# Tuning a nanobody against ribosomal protein L7Ae

The target was ribosomal protein L7Ae from Bacillota: MQDRILALLGIAARAGKIVSGGFSAEEAVRSRKARLVIIAKDAKNNTIKKFTDKCSFYKIPVCFYGSKDTLGHAVGREDRACVAVTDRGLAESIERLFEDLGKGGCDGNENQ

The starting nanobody was: QVQLQESGGGLVMTGGSLRLSCAVSGRTLSDFTMAWFRQAPGKEREFVSGMRANGDRTYSADSVKDRFTISRDKTKNTVYLQMNSLKPEDTAVYYCAATAAPIVLPTIIRQVLSYWGQGTQVTVSS

This is the structural model for those sequences.
């Protein structure tokens, strides 16, 4: 397993902790069942805007990762522009792995 | 109504430094993930550097991460981009941008930014 993020998504899907599909994922965000939303990098602009706006309103973390094909495959489905992780522990583990990919992240500086 | 205003651009020699400013009005800076993008002639806007709303994490594109530093001053509601060791390749219009979305590192893509400034020109000469 070379892609740890996609592997954890597969685990989450087998555990019943993934909601995917546009309407279902929106519902998971609105009901605050979603703990993390992952949007494919090749998602259409209206999909990106819709989920970004909803996640901002409901304060749910959002990541951009993979493609519609790779996200769909990871969760045992056809193309998926968006998946919601509904388990807090799995969401936190995925967030940590995603931050590790960003290695160059530095703590922000607030100045006078 | 949220507005972003960049300043601090100009002409600088290779190896020089500039500090760009982005004044945020209408809402507190702490509500936003802030980012700098740039656009060279004939190219798409590209991510330069970003800072999460709570200020705990920053990230910069590989091409600039040893040379550019994003920072902020909450009392002035302003974000900065300190640009050191400038190269001709850094010549571009630099844009400040913002989103209230809770973005997880390392991704900030142009499409998630809700507010944009008008841009400030940076020109690096040989």
């Amino acid at each position: 397993m070379q892609d740890r993020i996609l592997a954890l998504l597969g685990i989450a899907a087998r555990a019943g902790k993934i909601v995917s599909g546009g309407f279902s994922a929106e519902e998971a965000v609105r009901s605050r069942k979603a703990r993390l939303v992952i949007i494919a990098k090749d998602a259409k602009n209206n999909t990106i805007k819709k989920f970004t706006d909803k996640c901002s309103f409901y304060k749910i973390p959002v990541c951009f990762y993979g493609s519609k094909d790779t996200l769909g495959h990871a969760v045992g489905r056809e193309d998926r522009a968006c998946v919601a992780v509904t388990d807090r522990g799995l969401a936190e583990s995925i967030e940590r792995l995603f931050e590790d990919l960003g290695k160059g992240g530095c703590d922000g500086n607030e100045n006078q | 109504q949220v507005q972003l205003q960049e300043s601090g651009g100009g002409l600088v020699m290779t190896g020089g430094s500039l500090r760009l400013s982005c004044a945020v009005s209408g809402r507190t800076l702490s509500d936003f993930t802030m980012a700098w993008f740039r656009q060279a002639p004939g190219k798409e806007r590209e991510f330069v550097s970003g800072m999460r709303a709570n200020g705990d994490r920053t990230y910069s594109a590989d091409s600039v991460k040893d040379r550019f530093t994003i920072s902020r001053d909450k009392t002035k509601n302003t974000v900065y981009l300190q640009m050191n060791s400038l190269k001709p390749e850094d010549t571009a219009v630099y844009y400040c941008a913002a989103t209230a979305a809770p973005i997880v590192l390392p991704t900030i893509i142009r499409q998630v930014l809700s507010y944009w400034g008008q841009g400030t020109q940076v020109t690096v000469s040989s």

The site centered on a target strand, Val62 to Phe64, flanked by helices bearing Thr52 and Ser56 on one side and Glu95, Phe98 and Glu99 on the other. The nanobody's CDR3 loop lay along this strand, with CDR2 reaching toward Glu99. Residues are numbered sequentially along each chain, and all mutations are in the nanobody. Every structure and binding outcome here comes from computation, not experiment.

1. Tyr59Gln + Pro106Ser was predicted to be advantageous and became the best design so far. In CDR2, Tyr59 had lacked a steady contact, whereas Gln59 hydrogen-bonded to the backbone of target Gly102. In CDR3, Ser106 traded proline's packing against target Phe98 and Gly102 for a hydrogen bond to the Phe98 backbone. Both bonds plausibly helped, though the pose also shifted and neither mutation was tested alone.

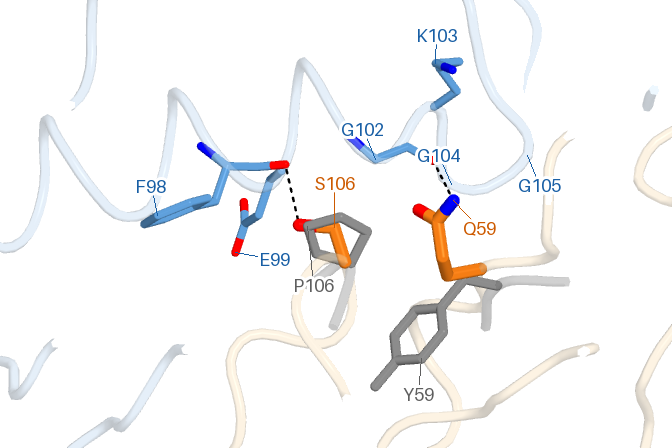
Tyr59Gln + Pro106Ser near target Phe98 and Gly102, with old side chains gray, new ones orange and target residues blue. Here and below, any dashes link polar atoms that lie close in one sampled model; some don't hold up in repeat predictions, and the text doesn't count them.

2. Ser114Asp was predicted to be tolerated, with no clear gain, and was not kept. This CDR3 serine had no steady partner, while aspartate formed a salt bridge with target Lys49. Exposed charge pairs often earn little because they compete with water.

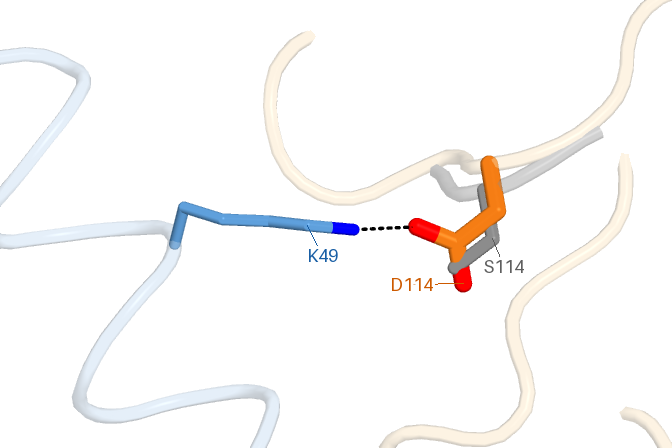
Ser114Asp beside target Lys49.

3. Gln59Tyr + Ile109Gly was expected to reduce affinity sharply. The restored tyrosine rested on target Gly102 without glutamine's hydrogen bond, and glycine removed the packing of CDR3's Ile109 against target Phe64. The pose moved, and either loss could have been responsible.

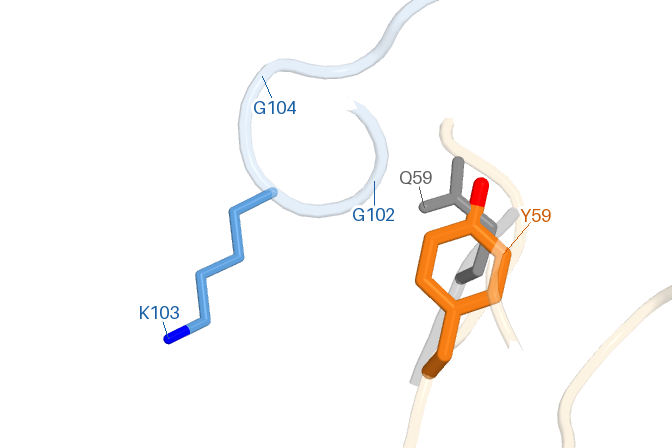
Gln59Tyr near target Gly102, Lys103 and Gly104.

4. Arg52Asn + Ile103Asp was predicted to be severely damaging, and the variant could not be placed reliably on the target. CDR2's Arg52 had paired with target Glu99, and CDR3's Ile103 had leaned on target Val62. Removing a salt bridge and putting a charge on a hydrophobic patch were both plausible causes.

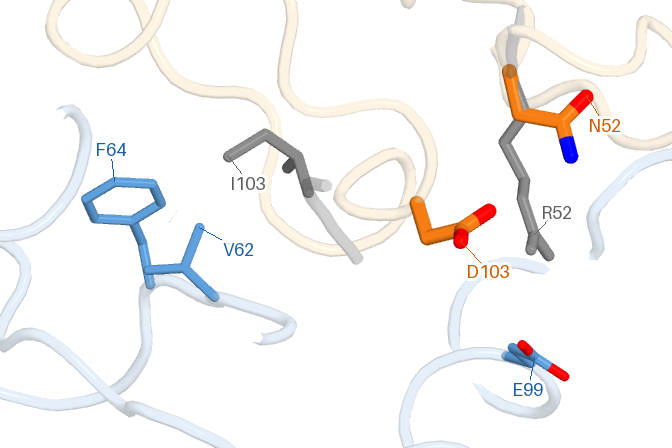
Arg52Asn + Ile103Asp, overlaid on the earlier design's pose, with target Val62, Phe64 and Glu99.

5. Arg57Asp + Ala101Thr came out as harmless in the prediction, but offered no advance and was set aside. CDR2 position 57 lost its contact with target Glu99. As the pose adjusted, CDR3's Thr101 gave up alanine's contacts with target Ser56, bonding instead to the Thr52 backbone and packing against Thr52 and Val62. Gains and losses may have canceled.

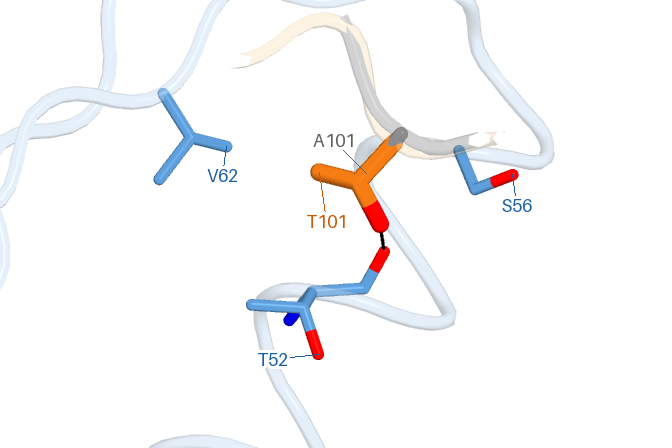
Ala101Thr among target Thr52, Ser56 and Val62.

6. Arg57Tyr + Ile109Thr was predicted to be very harmful. Tyr57 only grazed target Glu99, and the smaller, more polar Thr109 nearly lost touch with target Phe64. Since variant 5 had managed without Arg57, suspicion fell on the loss of Ile109, although the pairing prevented a firm assignment.

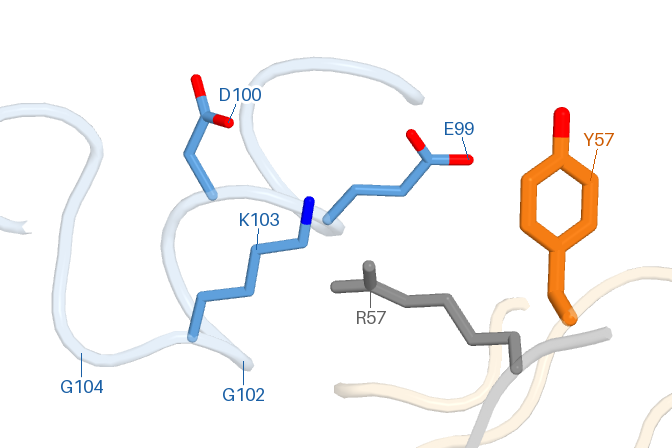
Arg57Tyr near target Glu99, Asp100 and Gly102.

7. Ser106Asp brought a steep drop in expected affinity. Serine had hydrogen-bonded to the backbone of target Phe98, but with aspartate no dependable binding arrangement emerged. A carboxylate cannot donate a hydrogen bond as a hydroxyl does, and nearby target Glu99 may have repelled it.

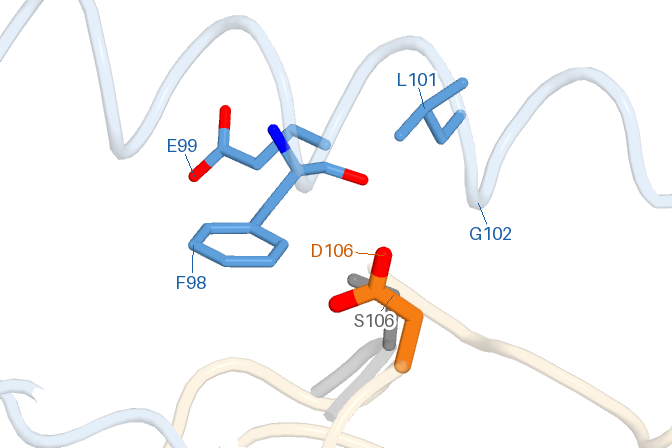
Ser106Asp beside target Phe98, Glu99 and Gly102.

8. Pro102Gly was predicted to be damaging. Glycine preserved this CDR3 position's backbone hydrogen bond with target Val62, but lost the ring's packing against target Lys59, Ile60 and Pro61, and the pose shifted. Proline probably both filled that surface and stiffened the loop.

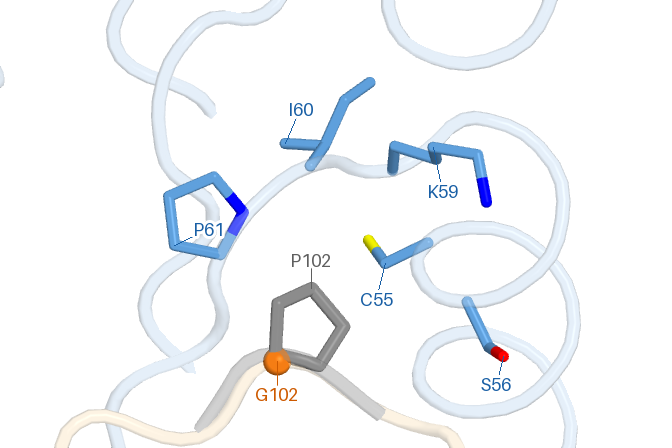
Pro102Gly near target Lys59, Ile60 and Pro61.

9. Val112Ala was expected to enhance affinity and was carried forward. In CDR3, valine had touched target Thr52 and Phe64, while alanine kept only Phe64. The nanobody resettled, its Ile103 moving from target Val62 to Phe64 and its Ala101 losing a hydrogen bond to target Ser56. The smaller side chain may have eased crowding, but the contacts alone did not explain the gain.

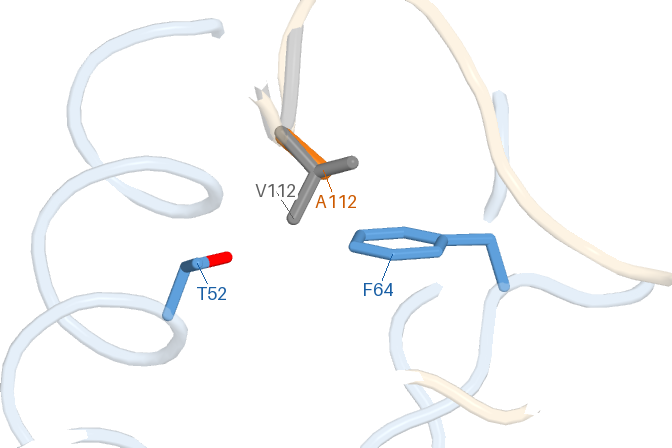
Val112Ala between target Thr52 and Phe64.

10. Thr107Trp was predicted to be highly damaging. This CDR3 threonine had nestled against target Cys63, Phe64 and Phe98 while hydrogen-bonding to the Phe64 backbone. Tryptophan lost all of that and lay against target Lys41 in an altered pose, suggesting that it was too bulky for the niche.

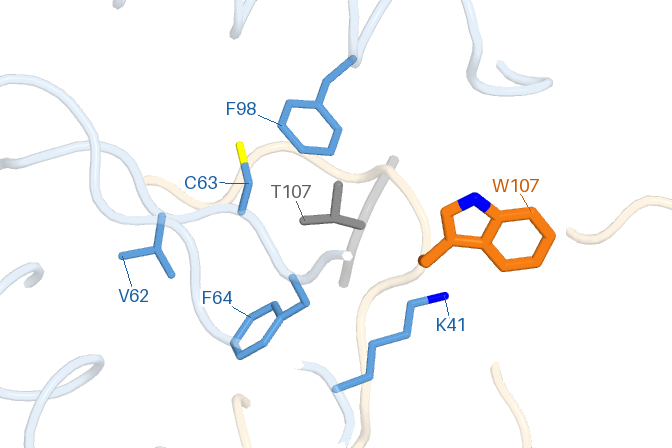
Thr107Trp with target Lys41, Cys63, Phe64 and Phe98.

11. Val104Ala + Gln111Leu was expected to reduce affinity greatly, and it yielded no trustworthy model of the complex. Both positions were in CDR3: Val104 had paired backbones with target Val62 and packed against Cys63 and Phe98, while Gln111 had touched target Ile48. Trimming a central hydrophobic side chain was a likely cost, but the leucine could not be cleared.

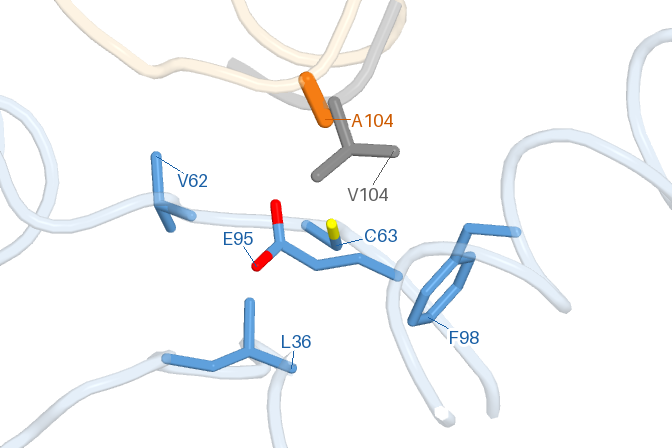
Val104Ala near target Val62, Cys63 and Phe98.

12. Val104Pro was predicted to be strongly harmful. Proline still packed against target Cys63 and Phe98, but the backbone hydrogen bond with target Val62 disappeared and the pose changed. Proline has no amide hydrogen to donate, so hydrophobic contact apparently could not replace strand pairing.

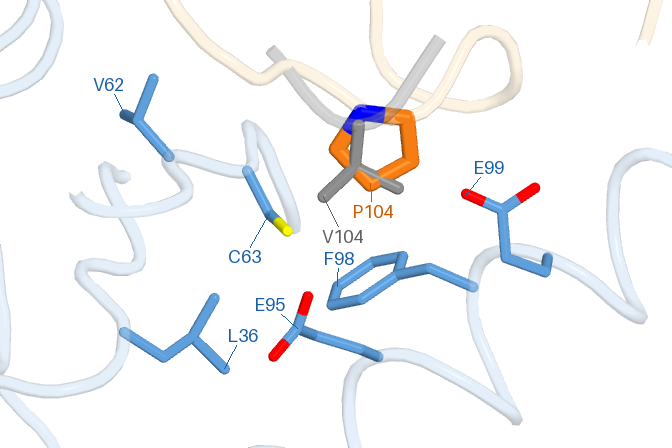
Val104Pro among target Val62, Cys63 and Phe98.

13. Asn54Gly + Ser114Asp was predicted to be helpful and took over as the best design so far. CDR2 position 54 made no steady contact before or after. Ser114 had brushed target Asp53, whereas Asp114 formed a salt bridge with target Lys49 despite the like charge of Asp53 nearby. The nanobody's Arg52 also paired with target Glu95. Because Ser114Asp alone had been neutral in variant 2, the gain may have depended on the glycine, the earlier Val112Ala, or both.

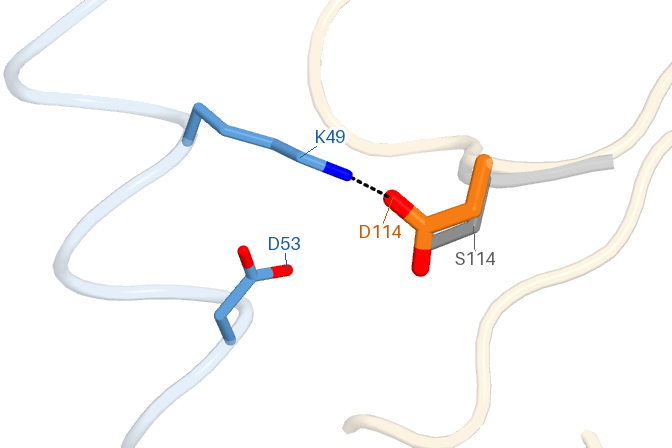
Ser114Asp near target Lys49 and Asp53.

14. Ala100Pro + Ile103Phe led to much weaker predicted binding. In CDR3, Pro100 gained packing and a backbone hydrogen bond with target Ser56, which alanine had scarcely reached. Phe103 added target Thr52 and Cys63 to isoleucine's contacts with Val62 and Phe64. However, the nanobody's Gln59 lost its hold on target Gly102, and its Ala101 stopped packing against Ser56. Local gains seemed to come at the expense of the wider fit.

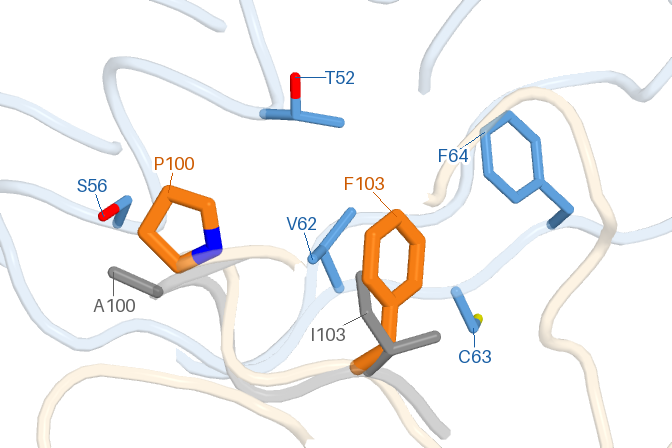
Ala100Pro + Ile103Phe with target Thr52, Ser56, Val62 and Phe64.

15. Thr58His + Thr107Met was expected to reduce affinity. CDR2 position 58 had no steady partner in either form. Met107 reached target Tyr65, abandoning threonine's packing and its hydrogen bond to the backbone of target Phe64. As with tryptophan, a larger residue at 107 appeared to be the problem, although it was not isolated here.

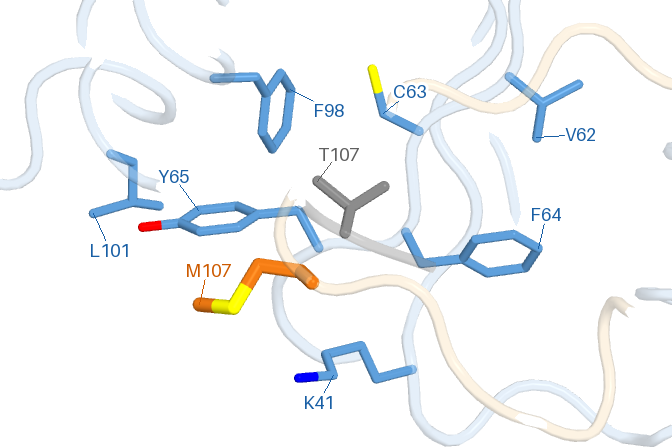
Thr107Met near target Cys63, Phe64, Tyr65 and Phe98.

16. Asp56Thr was predicted to be harmless, with no benefit, and was not adopted. Neither side chain at this CDR2 position engaged the target steadily, which probably explained why removing the charge mattered so little.

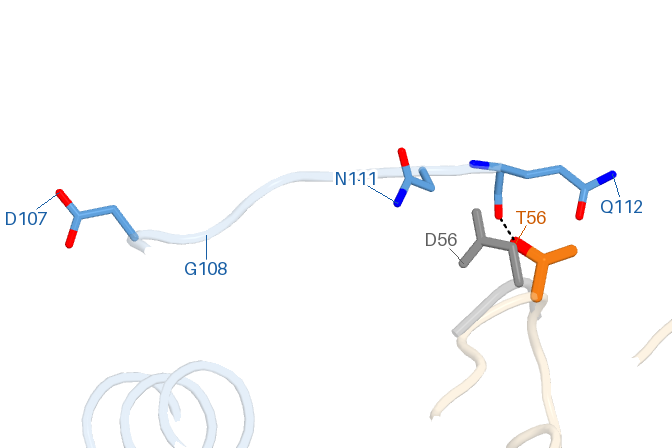
Asp56Thr with target Asp107, Gly108 and Asn111.

17. Gly55Leu + Asp56Asn was predicted to be tolerated, leaving the best design so far unchanged. Both CDR2 positions lacked lasting target contacts before and after, so the added bulk and lost charge apparently had little to act on.

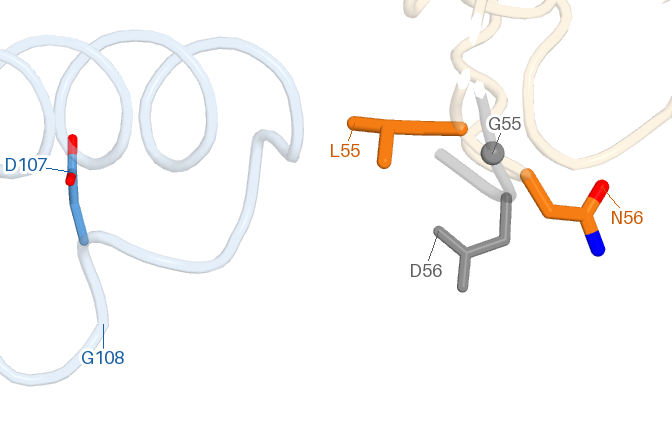
Gly55Leu + Asp56Asn with target Asp107 and Gly108.

The overall best was variant 13, carrying Asn54Gly + Tyr59Gln + Pro106Ser + Val112Ala + Ser114Asp. It had a confidently modelled interface and was predicted to bind far better than the starting nanobody.

Its sequence was: QVQLQESGGGLVMTGGSLRLSCAVSGRTLSDFTMAWFRQAPGKEREFVSGMRAGGDRTQSADSVKDRFTISRDKTKNTVYLQMNSLKPEDTAVYYCAATAAPIVLSTIIRQALDYWGQGTQVTVSS

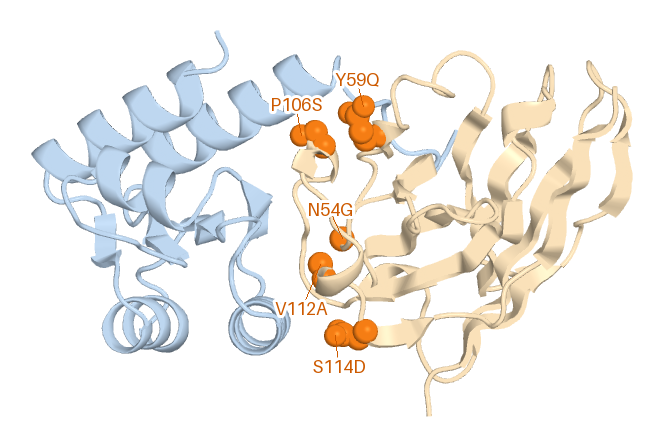
The final complex, with the target pale blue, the nanobody pale orange and side chains that differ from the start shown as orange spheres.

For this target, the predictions favor a CDR3 that pairs backbones with target Val62 and covers the hydrophobic surface of Cys63, Phe64 and Phe98. The clearest preferences on the nanobody are proline at 102 for packing, a residue at 104 that can donate a backbone hydrogen bond, as valine does, and small alanine at 112. Compact hydroxyl-bearing residues suit 106 and 107, where serine and threonine bond to the target's backbone. Isoleucines at 103 and 109 also look worth keeping, though that evidence comes from paired mutations.

Around this core, the favored design uses Gln59 to reach target Gly102, Arg52 and Arg57 to meet target Glu95 and Glu99, and Asp114 to meet target Lys49, with their individual value less certain. Nanobody positions 55 and 56 appear permissive. The predictions argue against glycine at 102, proline at 104, aspartate at 106, bulk at 107 and, more tentatively, charge at 103 or a smaller side chain at 109.